Substitutions in a minibinder against a DUF2750 protein

The target is a DUF2750 domain-containing protein from Paracoccaceae. Its binding site spans strands and loops bearing several acidic side chains, together with a helix rich in arginine.

Target sequence: MKQDYVKNALQAAGFCGIDEDGGVIFARVAAQAPEFRVEAHEGGWRLVLPWNVRPPEEAMEDWNARMGVARMEIRQGEAALVMPWGGAEDLPRWAALAAEAEAHFIRWRRGRRPAEGM

Starting binder, 80 residues: MTPAERQRALAEEALELIIEMARAGLPPEEYRRLYDRLQDVADELDDETVLRLYRFFQDAIRYGGKGPEGYEEVRRLAAQ

The predicted pose of the binder on its target:
Amino acid sequence: MKQDYVKNALQAAGFCGIDEDGGVIFARVAAQAPEFRVEAHEGGWRLVLPWNVRPPEEAMEDWNARMGVARMEIRQGEAALVMPWGGAEDLPRWAALAAEAEAHFIRWRRGRRPAEGM
Amino acid sequence: MTPAERQRALAEEALELIIEMARAGLPPEEYRRLYDRLQDVADELDDETVLRLYRFFQDAIRYGGKGPEGYEEVRRLAAQ
């Protein structure tokens, strides 16, 4: 798998803050967005957005039950949104899913349950 | 203490925890202890503050891990 291909795809998709450190590629969806990483995984790549302020377990379970492509995982005791790299065409989807995850977890904290208690 | 004062105190504690966690060379067991405390504090914070801490945390770990200059940048950002 070629790191140059990944970096070029990220740049072409309009992502910024592209950097490489220790074999991991870093980028941001936008200048003020949290940094995510692209890591080698099982002969391919995967997208990882750390959630170092951990969402409630029920919120992560609800997210995973509703979304099939990007999943919340616990990695070494820390939460992260993880999606396999399926190609450059997946990058707009990754950006949308990262934004949806933020909204989902904030809504969950506020409402305890979606669409209830206003 | 009023609810607003409690929120500010918790937010300040969370910020200090993140700054300490960003120090290069922090032993893993100390990092874990601070991380666990941060989660407890965050559970009591409002949503907007949690989102700001989450975004700051990502940068703090990256910059702080680069050594003294990176850590100074973390502290400068935190003072804002």
């Amino acid at each position: 798998m070629k790191q140059d291909y990944v970096k070029n795809a990220l740049q072409a998709a309009g992502f910024c803050g592209i950097d490489e450190d220790g074999g991991v590629i870093f980028a941001r969806v936008a200048a003020q967005a949290p940094e995510f990483r692209v890591e080698a995984h099982e002969g391919g790549w995967r997208l990882v957005l750390p959630w170092n302020v951990r969402p409630p377990e029920e919120a992560m379970e609800d997210w995973n039950a509703r979304m099939g492509v990007a999943r919340m995982e616990i990695r070494q005791g820390e939460a992260a949104l993880v999606m396999p790299w399926g190609g450059a065409e997946d990058l707009p989807r990754w950006a949308a899913l990262a934004a949806e995850a933020e909204a989902h977890f904030i809504r969950w904290r506020r409402g305890r349950r979606p669409a209830e208690g206003m | 203490m009023t609810p607003a004062e409690r929120q500010r105190a918790l937010a300040e504690e969370a910020l200090e925890l993140i700054i300490e966690m960003a120090r290069a060379g922090l032993p893993p067991e100390e990092y874990r202890r601070l991380y666990d405390r941060l989660q407890d504090v965050a559970d009591e914070l409002d949503d907007e503050t949690v989102l700001r801490l989450y975004r700051f945390f990502q940068d703090a770990i990256r910059y702080g891990g680069k050594g003294p200059e990176g850590y100074e940048e973390v502290r400068r950002l935190a003072a804002q």

The binder presents its second and third helices to the site. In the middle lies the target stretch from Pro50 to Arg54, with Glu78 nearby. Target Asp19, Asp21 and Glu35 form an acidic patch, while the target helix contributes Glu102, Ile106, Arg109 and Arg110.

All structures and binding changes here are computed predictions, not laboratory measurements. Each design is made from and compared with the incumbent, the best design so far.

1. The first design changes binder Phe57 to Tyr and Gln58 to Pro, and the predicted verdict is stabilizing for binding. Both sit in helix 3. Tyr57 rests against target Asn52 as phenylalanine did, while Pro58 trades glutamine's packing and backbone hydrogen bond at target Pro50 for contact with target Glu35. These contacts do not readily explain the gain, and neither substitution can be credited alone. Both are carried forward.

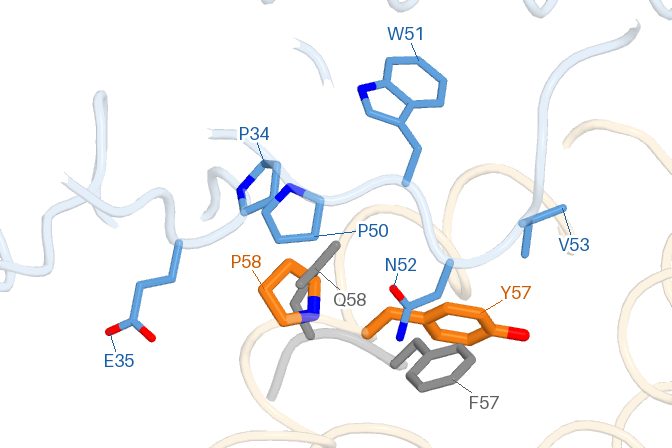
Phe57 to Tyr and Gln58 to Pro near target Glu35, Pro50 and Asn52, with old side chains gray, new ones orange and target residues blue. Each close-up shows one of several predicted models, with close polar atoms joined by dashes; a bond that most other predictions lack is treated as absent in the text.

2. Changing binder Ala42 to Leu and Ile61 to Lys has a favorable predicted effect on binding. In helix 2, Leu42 keeps the backbone hydrogen bond to target Arg109 and also reaches target Asn52 and Val53. In helix 3, where Ile61 had no consistent partner, Lys61 lies against target Pro50 and forms a salt bridge with target Glu78. Added packing, charge pairing or both may help, and this design becomes the incumbent.

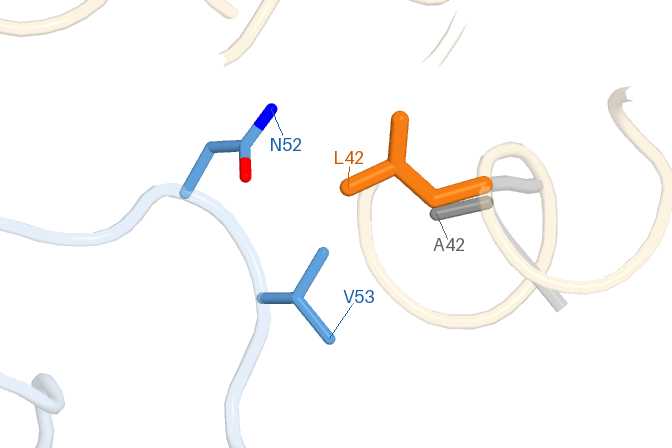
Ala42 to Leu beside target Asn52 and Val53.

3. Once binder Asp47 to Phe and Arg62 to Met are introduced, the modelled interaction weakens greatly. In the incumbent, these helix 3 residues form salt bridges, Asp47 with target Arg109 and Arg110, and Arg62 with target Asp19 and Glu35. The variant cannot be placed reliably on the target. Lost charge pairing is a plausible cause, though either substitution could be responsible, and both are dropped.

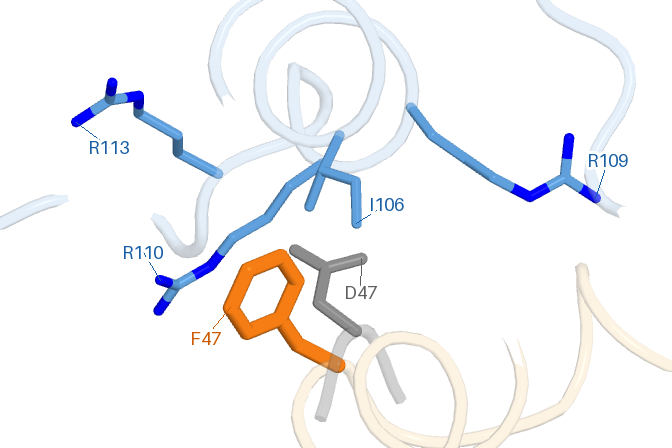
Asp47 to Phe near target Ile106, Arg109 and Arg110.

4. The binder is modified through Val50 to His, and its predicted affinity falls sharply. Valine in helix 3 nestles against target Phe105 and Arg109. Histidine still touches Arg109 and even hydrogen bonds to it, but binder Leu42 loses target Val53 and binder Lys61 loses target Pro50. A polar ring probably fits poorly in a space suited to an aliphatic group. Val50 stays.

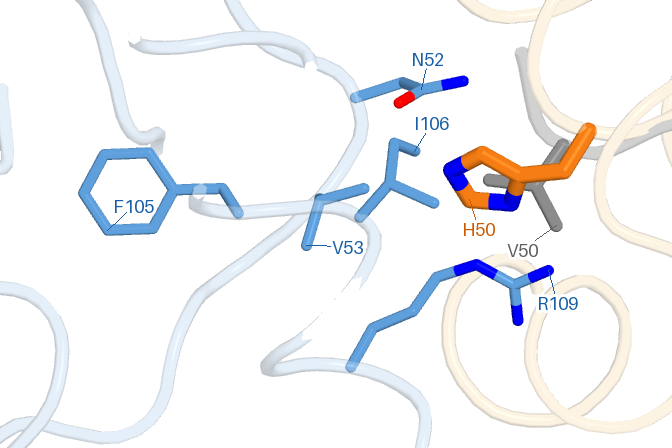
Val50 to His among target Val53, Phe105, Ile106 and Arg109.

5. For binder Arg62 to Leu with Tyr63 to Asn, the computed verdict is strongly destabilizing. Arg62 pairs with target Asp19 and Glu35 and leans on target Phe26, whereas its helix 3 neighbor Tyr63 only grazes Glu35. The variant has no dependable bound arrangement. Arginine's richer contacts make its removal the likelier cause, although this pair cannot establish that. The incumbent stands.

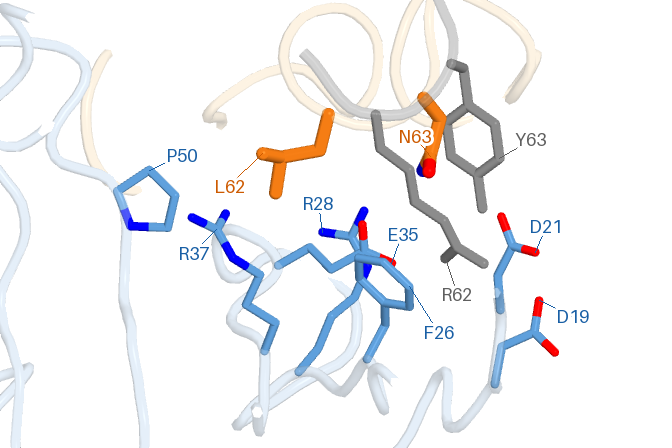
Arg62 to Leu and Tyr63 to Asn near target Asp19, Phe26 and Glu35.

6. The substitution of binder Leu53 to His is predicted to be favorable for binding. Either side chain merely brushes target Asn52 from helix 3. Elsewhere, binder Val50 gains a backbone hydrogen bond to Asn52, and binder Arg55 loses contact with target Pro34. The contacts at position 53 do not explain the gain, which may be indirect. His53 is carried forward.

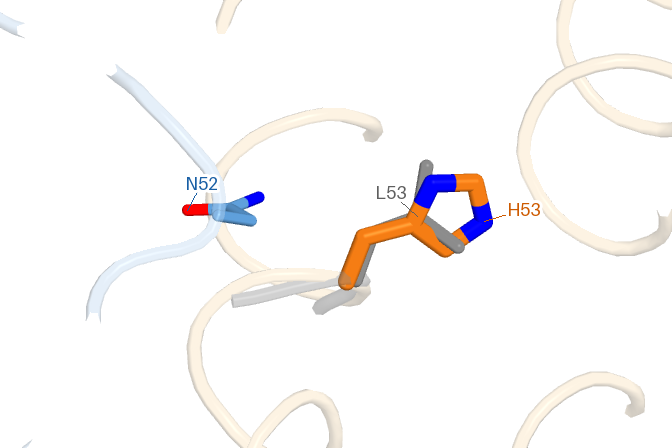
Leu53 to His beside target Asn52.

7. Once binder His53 to Ala is introduced, the predicted interaction weakens markedly. The light contact with target Asn52 disappears and the binder shifts. Binder Gln39, Leu42 and Leu45 gain contacts around target Arg109 and Arg110, while binder Tyr35 loses target Trp51, Gly77 and Glu78. A side chain larger than alanine may help position the helices even when it scarcely meets the target. The incumbent is kept.

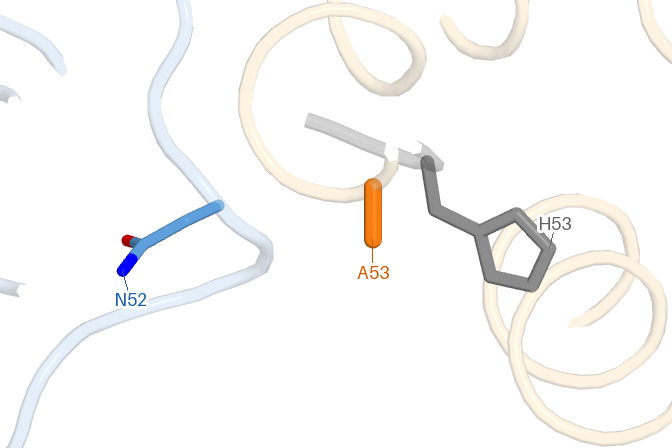
His53 to Ala beside target Asn52.

8. With the binder modified through Leu42 to Asp and Arg62 to Asn, expected affinity drops steeply. No trustworthy placement emerges, so only the old contacts offer clues. Aspartate puts a charge where leucine covered target Asn52 and Val53. Asparagine lacks the length and charge with which arginine engaged target Asp19, Asp21 and Glu35. Either change could be costly, and neither is kept.

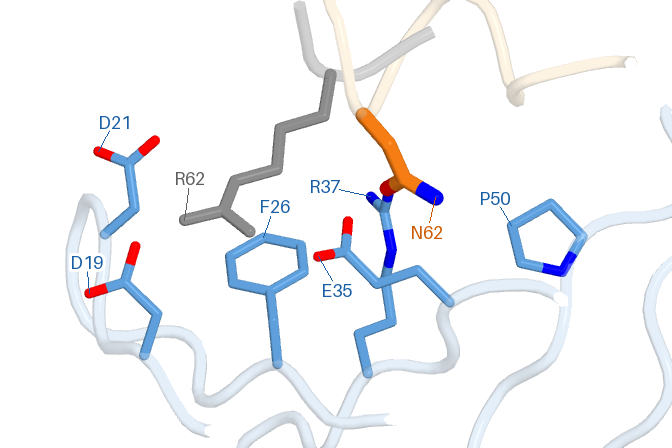
Arg62 to Asn, with the variant laid onto the earlier design's pose, near target Asp19, Asp21, Phe26 and Glu35.

9. This design changes binder Leu45 to Glu and Tyr57 to Leu, and the predicted verdict is severely destabilizing. Leu45, in the loop between helices 2 and 3, bonds through its backbone to target Arg109. Tyr57 lies across target Pro50, Trp51 and Asn52 and hydrogen bonds to target Glu78. The variant's position is uncertain. Losing the ring and hydroxyl could explain the result, as could charging the loop. Both substitutions are discarded.

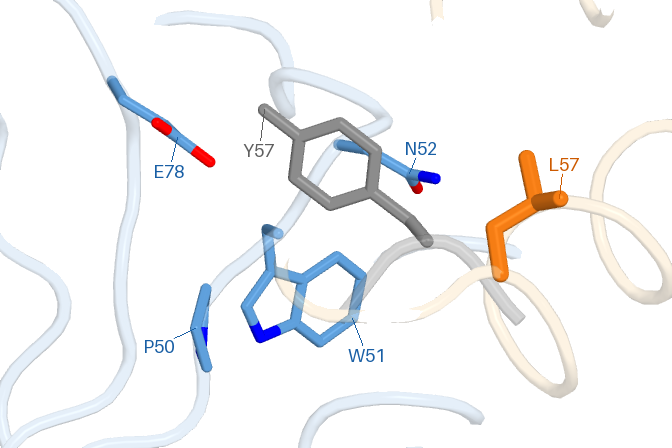
Tyr57 to Leu among target Pro50, Trp51, Asn52 and Glu78.

10. Changing binder Asp43 to Arg and Leu51 to Asp has a highly unfavorable computed effect. Asp43 in helix 2 makes a backbone hydrogen bond to target Arg112, and Leu51 in helix 3 sits against target Glu102 and Ile106. Each replacement would bring like charges together, so repulsion is a reasonable guess, but there is no reliable structure to check it against. The incumbent remains.

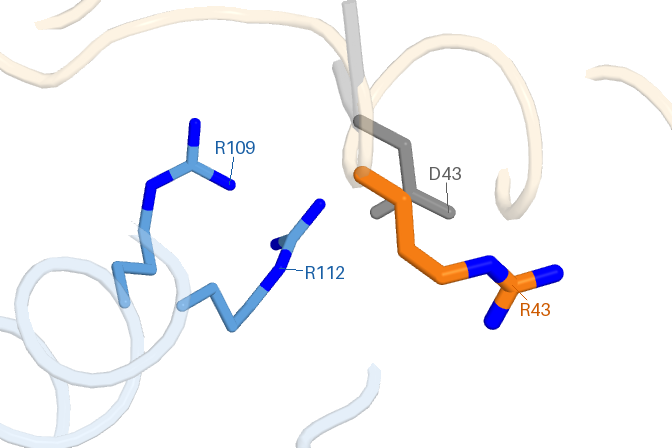
Asp43 to Arg, with the variant superimposed on the earlier design's pose, near target Arg109 and Arg112.

11. Once binder Arg62 to Leu is introduced alone, the modelled interaction weakens drastically. Leucine cannot replace the salt bridges to target Asp19, Asp21 and Glu35, and the binder no longer settles convincingly on the site. This isolates position 62 and suggests that the acidic patch needs a positive partner. It could also account for designs 3, 5 and 8, leaving their other substitutions unjudged. Arg62 stays.

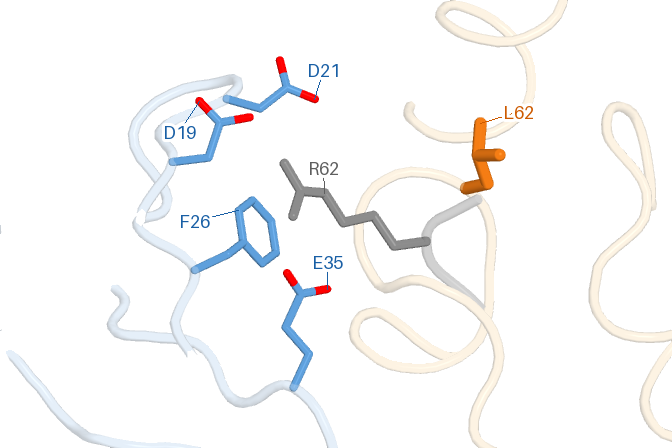
Arg62 to Leu facing target Asp19, Asp21, Phe26 and Glu35.

12. The binder is modified through Leu51 to Val and Tyr54 to Gln, and its predicted affinity rises. Val51 keeps leucine's contacts with target Glu102 and Ile106. One helical turn along, Tyr54 touched target Pro34, Trp51 and Glu102, whereas Gln54 lies against target Trp51 and Asn52 and hydrogen bonds to the backbone of target Pro50 and Asn52. An amide, able to donate and accept hydrogen bonds, plausibly suits this exposed backbone, though valine may contribute too. Both enter the incumbent.

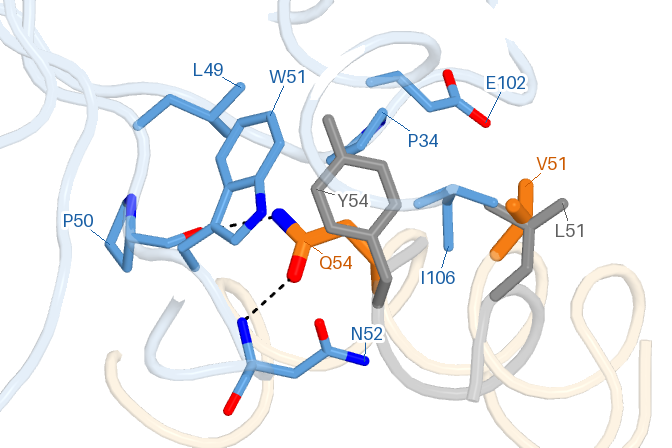
Tyr54 to Gln and Leu51 to Val near target Pro50, Trp51, Asn52, Glu102 and Ile106.

13. For binder Leu45 to Tyr with Tyr57 to Lys, the modelled verdict is strongly destabilizing. The incumbent's Leu45 backbone bonds to target Arg109 and Arg110, while Tyr57 covers target Pro50, Trp51 and Asn52 and bonds to target Glu78. The variant yields no credible complex. Lysine may be a poor substitute for a flat ring, but as in design 9, the loop change prevents a clean attribution. Neither is retained.

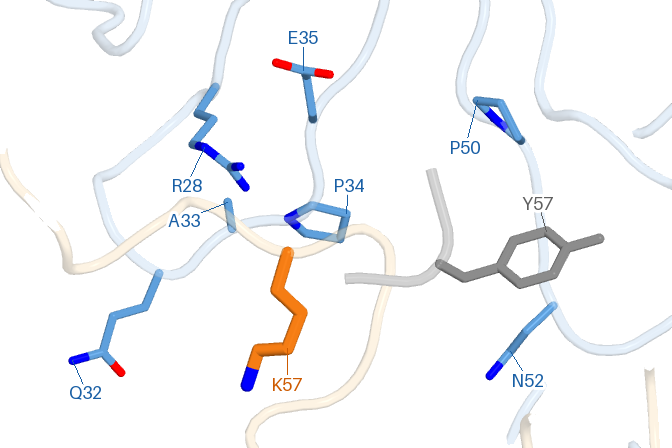
Tyr57 to Lys, with the variant laid onto the earlier design's pose, shown with target Pro34, Glu35, Pro50 and Asn52.

14. Returning binder His53 to Leu has a favorable predicted effect. Contact with target Asn52 remains marginal. Binder Tyr35 and Gln39 gain packing against target Arg54, and binder Gln54 against target Ile106, while salt bridges to target Arg109 and Asp21 are lost. This reverses design 6, so the preference may depend on the new neighbors at binder positions 51 and 54, though the direct contacts leave it unexplained. Leu53 is carried forward.

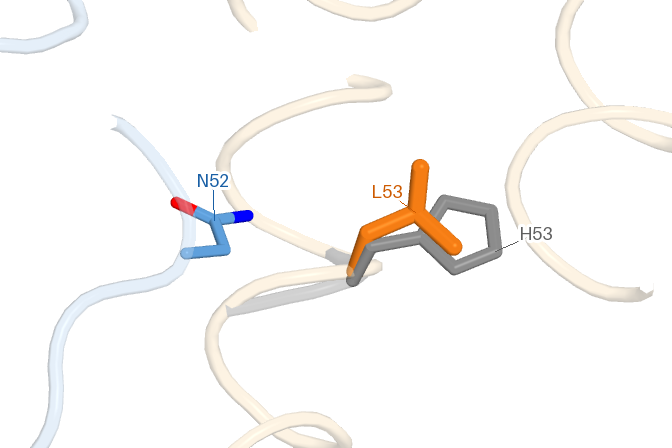
His53 to Leu beside target Asn52.

15. Once binder Val50 to Ile is introduced, the predicted interaction persists essentially unaltered. Isoleucine preserves the backbone hydrogen bond to target Asn52 and the contact with target Ile106. It also reaches target Arg109, but binder Val51 loses Ile106. The position appears to accept a slightly larger aliphatic group without benefit, and the incumbent keeps valine.

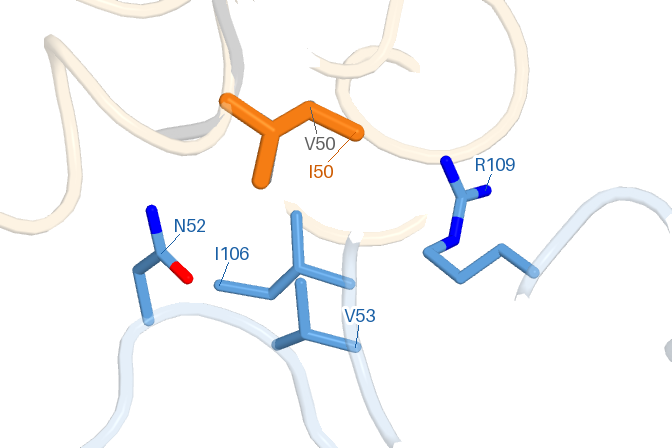
Val50 to Ile near target Asn52, Ile106 and Arg109.

16. With the binder modified through Gln54 to Ile, computed affinity falls a long way. Isoleucine touches target Val53 but cannot reproduce glutamine's hydrogen bonds to the backbone of target Pro50 and Asn52. Binder Val50 also loses its bond to Asn52, and new contacts with target Arg109 evidently do not compensate. The position seems to need a hydrogen-bonding side chain, as both glutamine and the original tyrosine are. Gln54 stays.

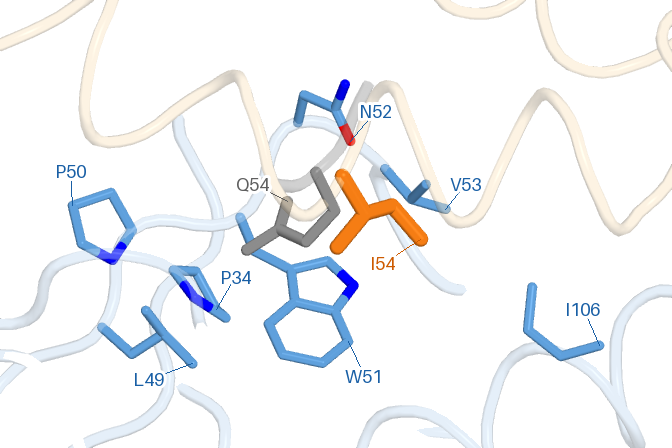
Gln54 to Ile among target Pro50, Trp51, Asn52 and Val53.

17. This design changes binder Tyr31 to Asn and Val51 to Ala, and the predicted verdict is destabilizing. In helix 2, Asn31 keeps a hydrogen bond to target Glu78 but lacks tyrosine's packing against it. Ala51 hardly reaches target Glu102 and Ile106, where valine contacted both along with target Arg107. Each smaller side chain gives up contact surface, so either may underlie the loss. The incumbent stands.

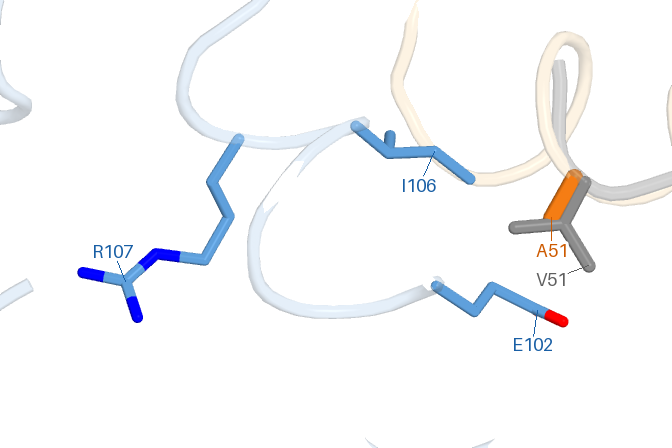
Val51 to Ala facing target Glu102, Ile106 and Arg107.

18. Changing binder Tyr31 to Phe and Leu42 to Met has a very unfavorable predicted effect. Phe31 still rests on target Glu78 but has no hydroxyl to bond with it. Met42 preserves leucine's contacts with target Asn52 and Val53 and adds a backbone hydrogen bond to target Arg109. The missing hydroxyl is the more visible suspect, although methionine's flexibility may also matter. Both are dropped.

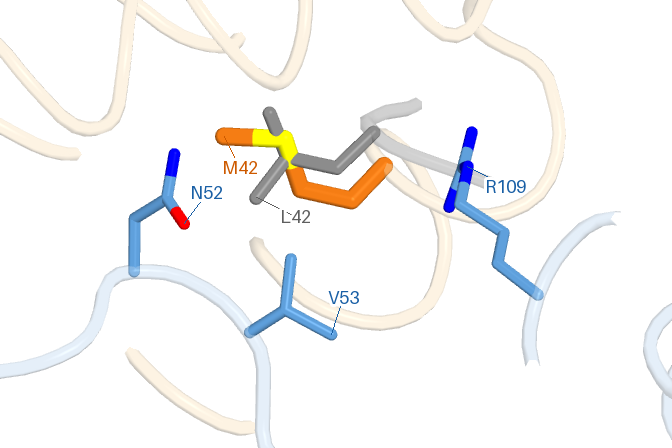
Leu42 to Met near target Asn52, Val53 and Arg109.

19. Once binder Leu53 to Thr is introduced, the modelled interaction holds about steady. Threonine turns a glancing contact with target Asn52 into a hydrogen bond, and binder Leu45 gains a backbone bond to target Arg109. Such bonds may only repay the cost of taking polar groups out of water. The incumbent keeps leucine.

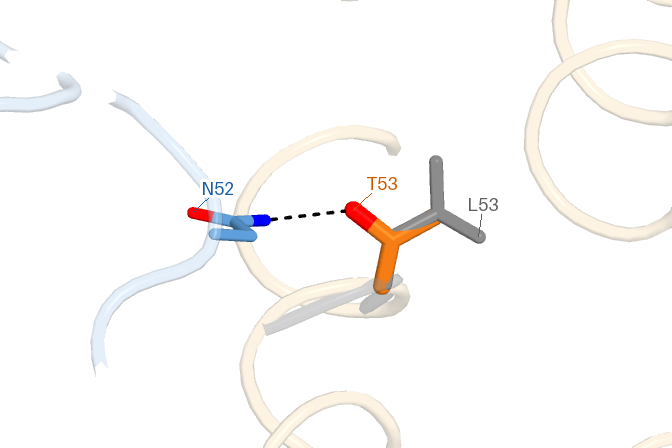
Leu53 to Thr beside target Asn52.

The best design overall is design 14, which carries Ala42 to Leu, Leu51 to Val, Tyr54 to Gln, Phe57 to Tyr, Gln58 to Pro and Ile61 to Lys. It is predicted to bind far better than the start, and its interface is modelled with confidence.

Final sequence: MTPAERQRALAEEALELIIEMARAGLPPEEYRRLYDRLQDVLDELDDETVVRLQRFYPDAKRYGGKGPEGYEEVRRLAAQ

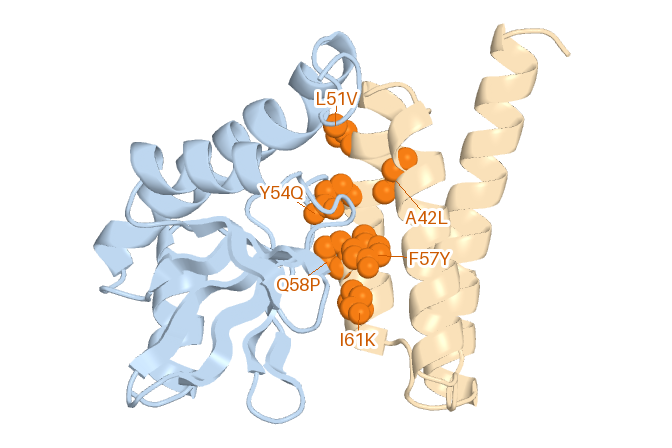
The whole final complex, with the target pale blue, the binder pale orange and side chains that differ from the start as orange spheres.

Against this target, the predictions most clearly favor three binder features, each tested by a single substitution. Position 62 calls for arginine against target Asp19, Phe26 and Glu35. Position 54 calls for a side chain such as glutamine that can hydrogen bond to the target backbone at Pro50 and Asn52. Position 50 suits valine or isoleucine beside target Ile106.

Evidence from paired substitutions is less certain. It favors binder Tyr31, Tyr57 and Lys61 around target Glu78, with the Tyr57 ring also covering target Trp51 and Asn52. It likewise favors nonpolar packing from binder Leu42 against target Asn52 and Val53, binder Val51 against the target helix, and binder Pro58 against target Pro34, Glu35 and Pro50.

The predictions disfavor removing the charge at binder position 62, placing histidine at 50 or placing isoleucine at 54. Binder position 53 accepts leucine, threonine or histidine depending on the background, but alanine is best avoided there, even though the position makes little direct contact with the target.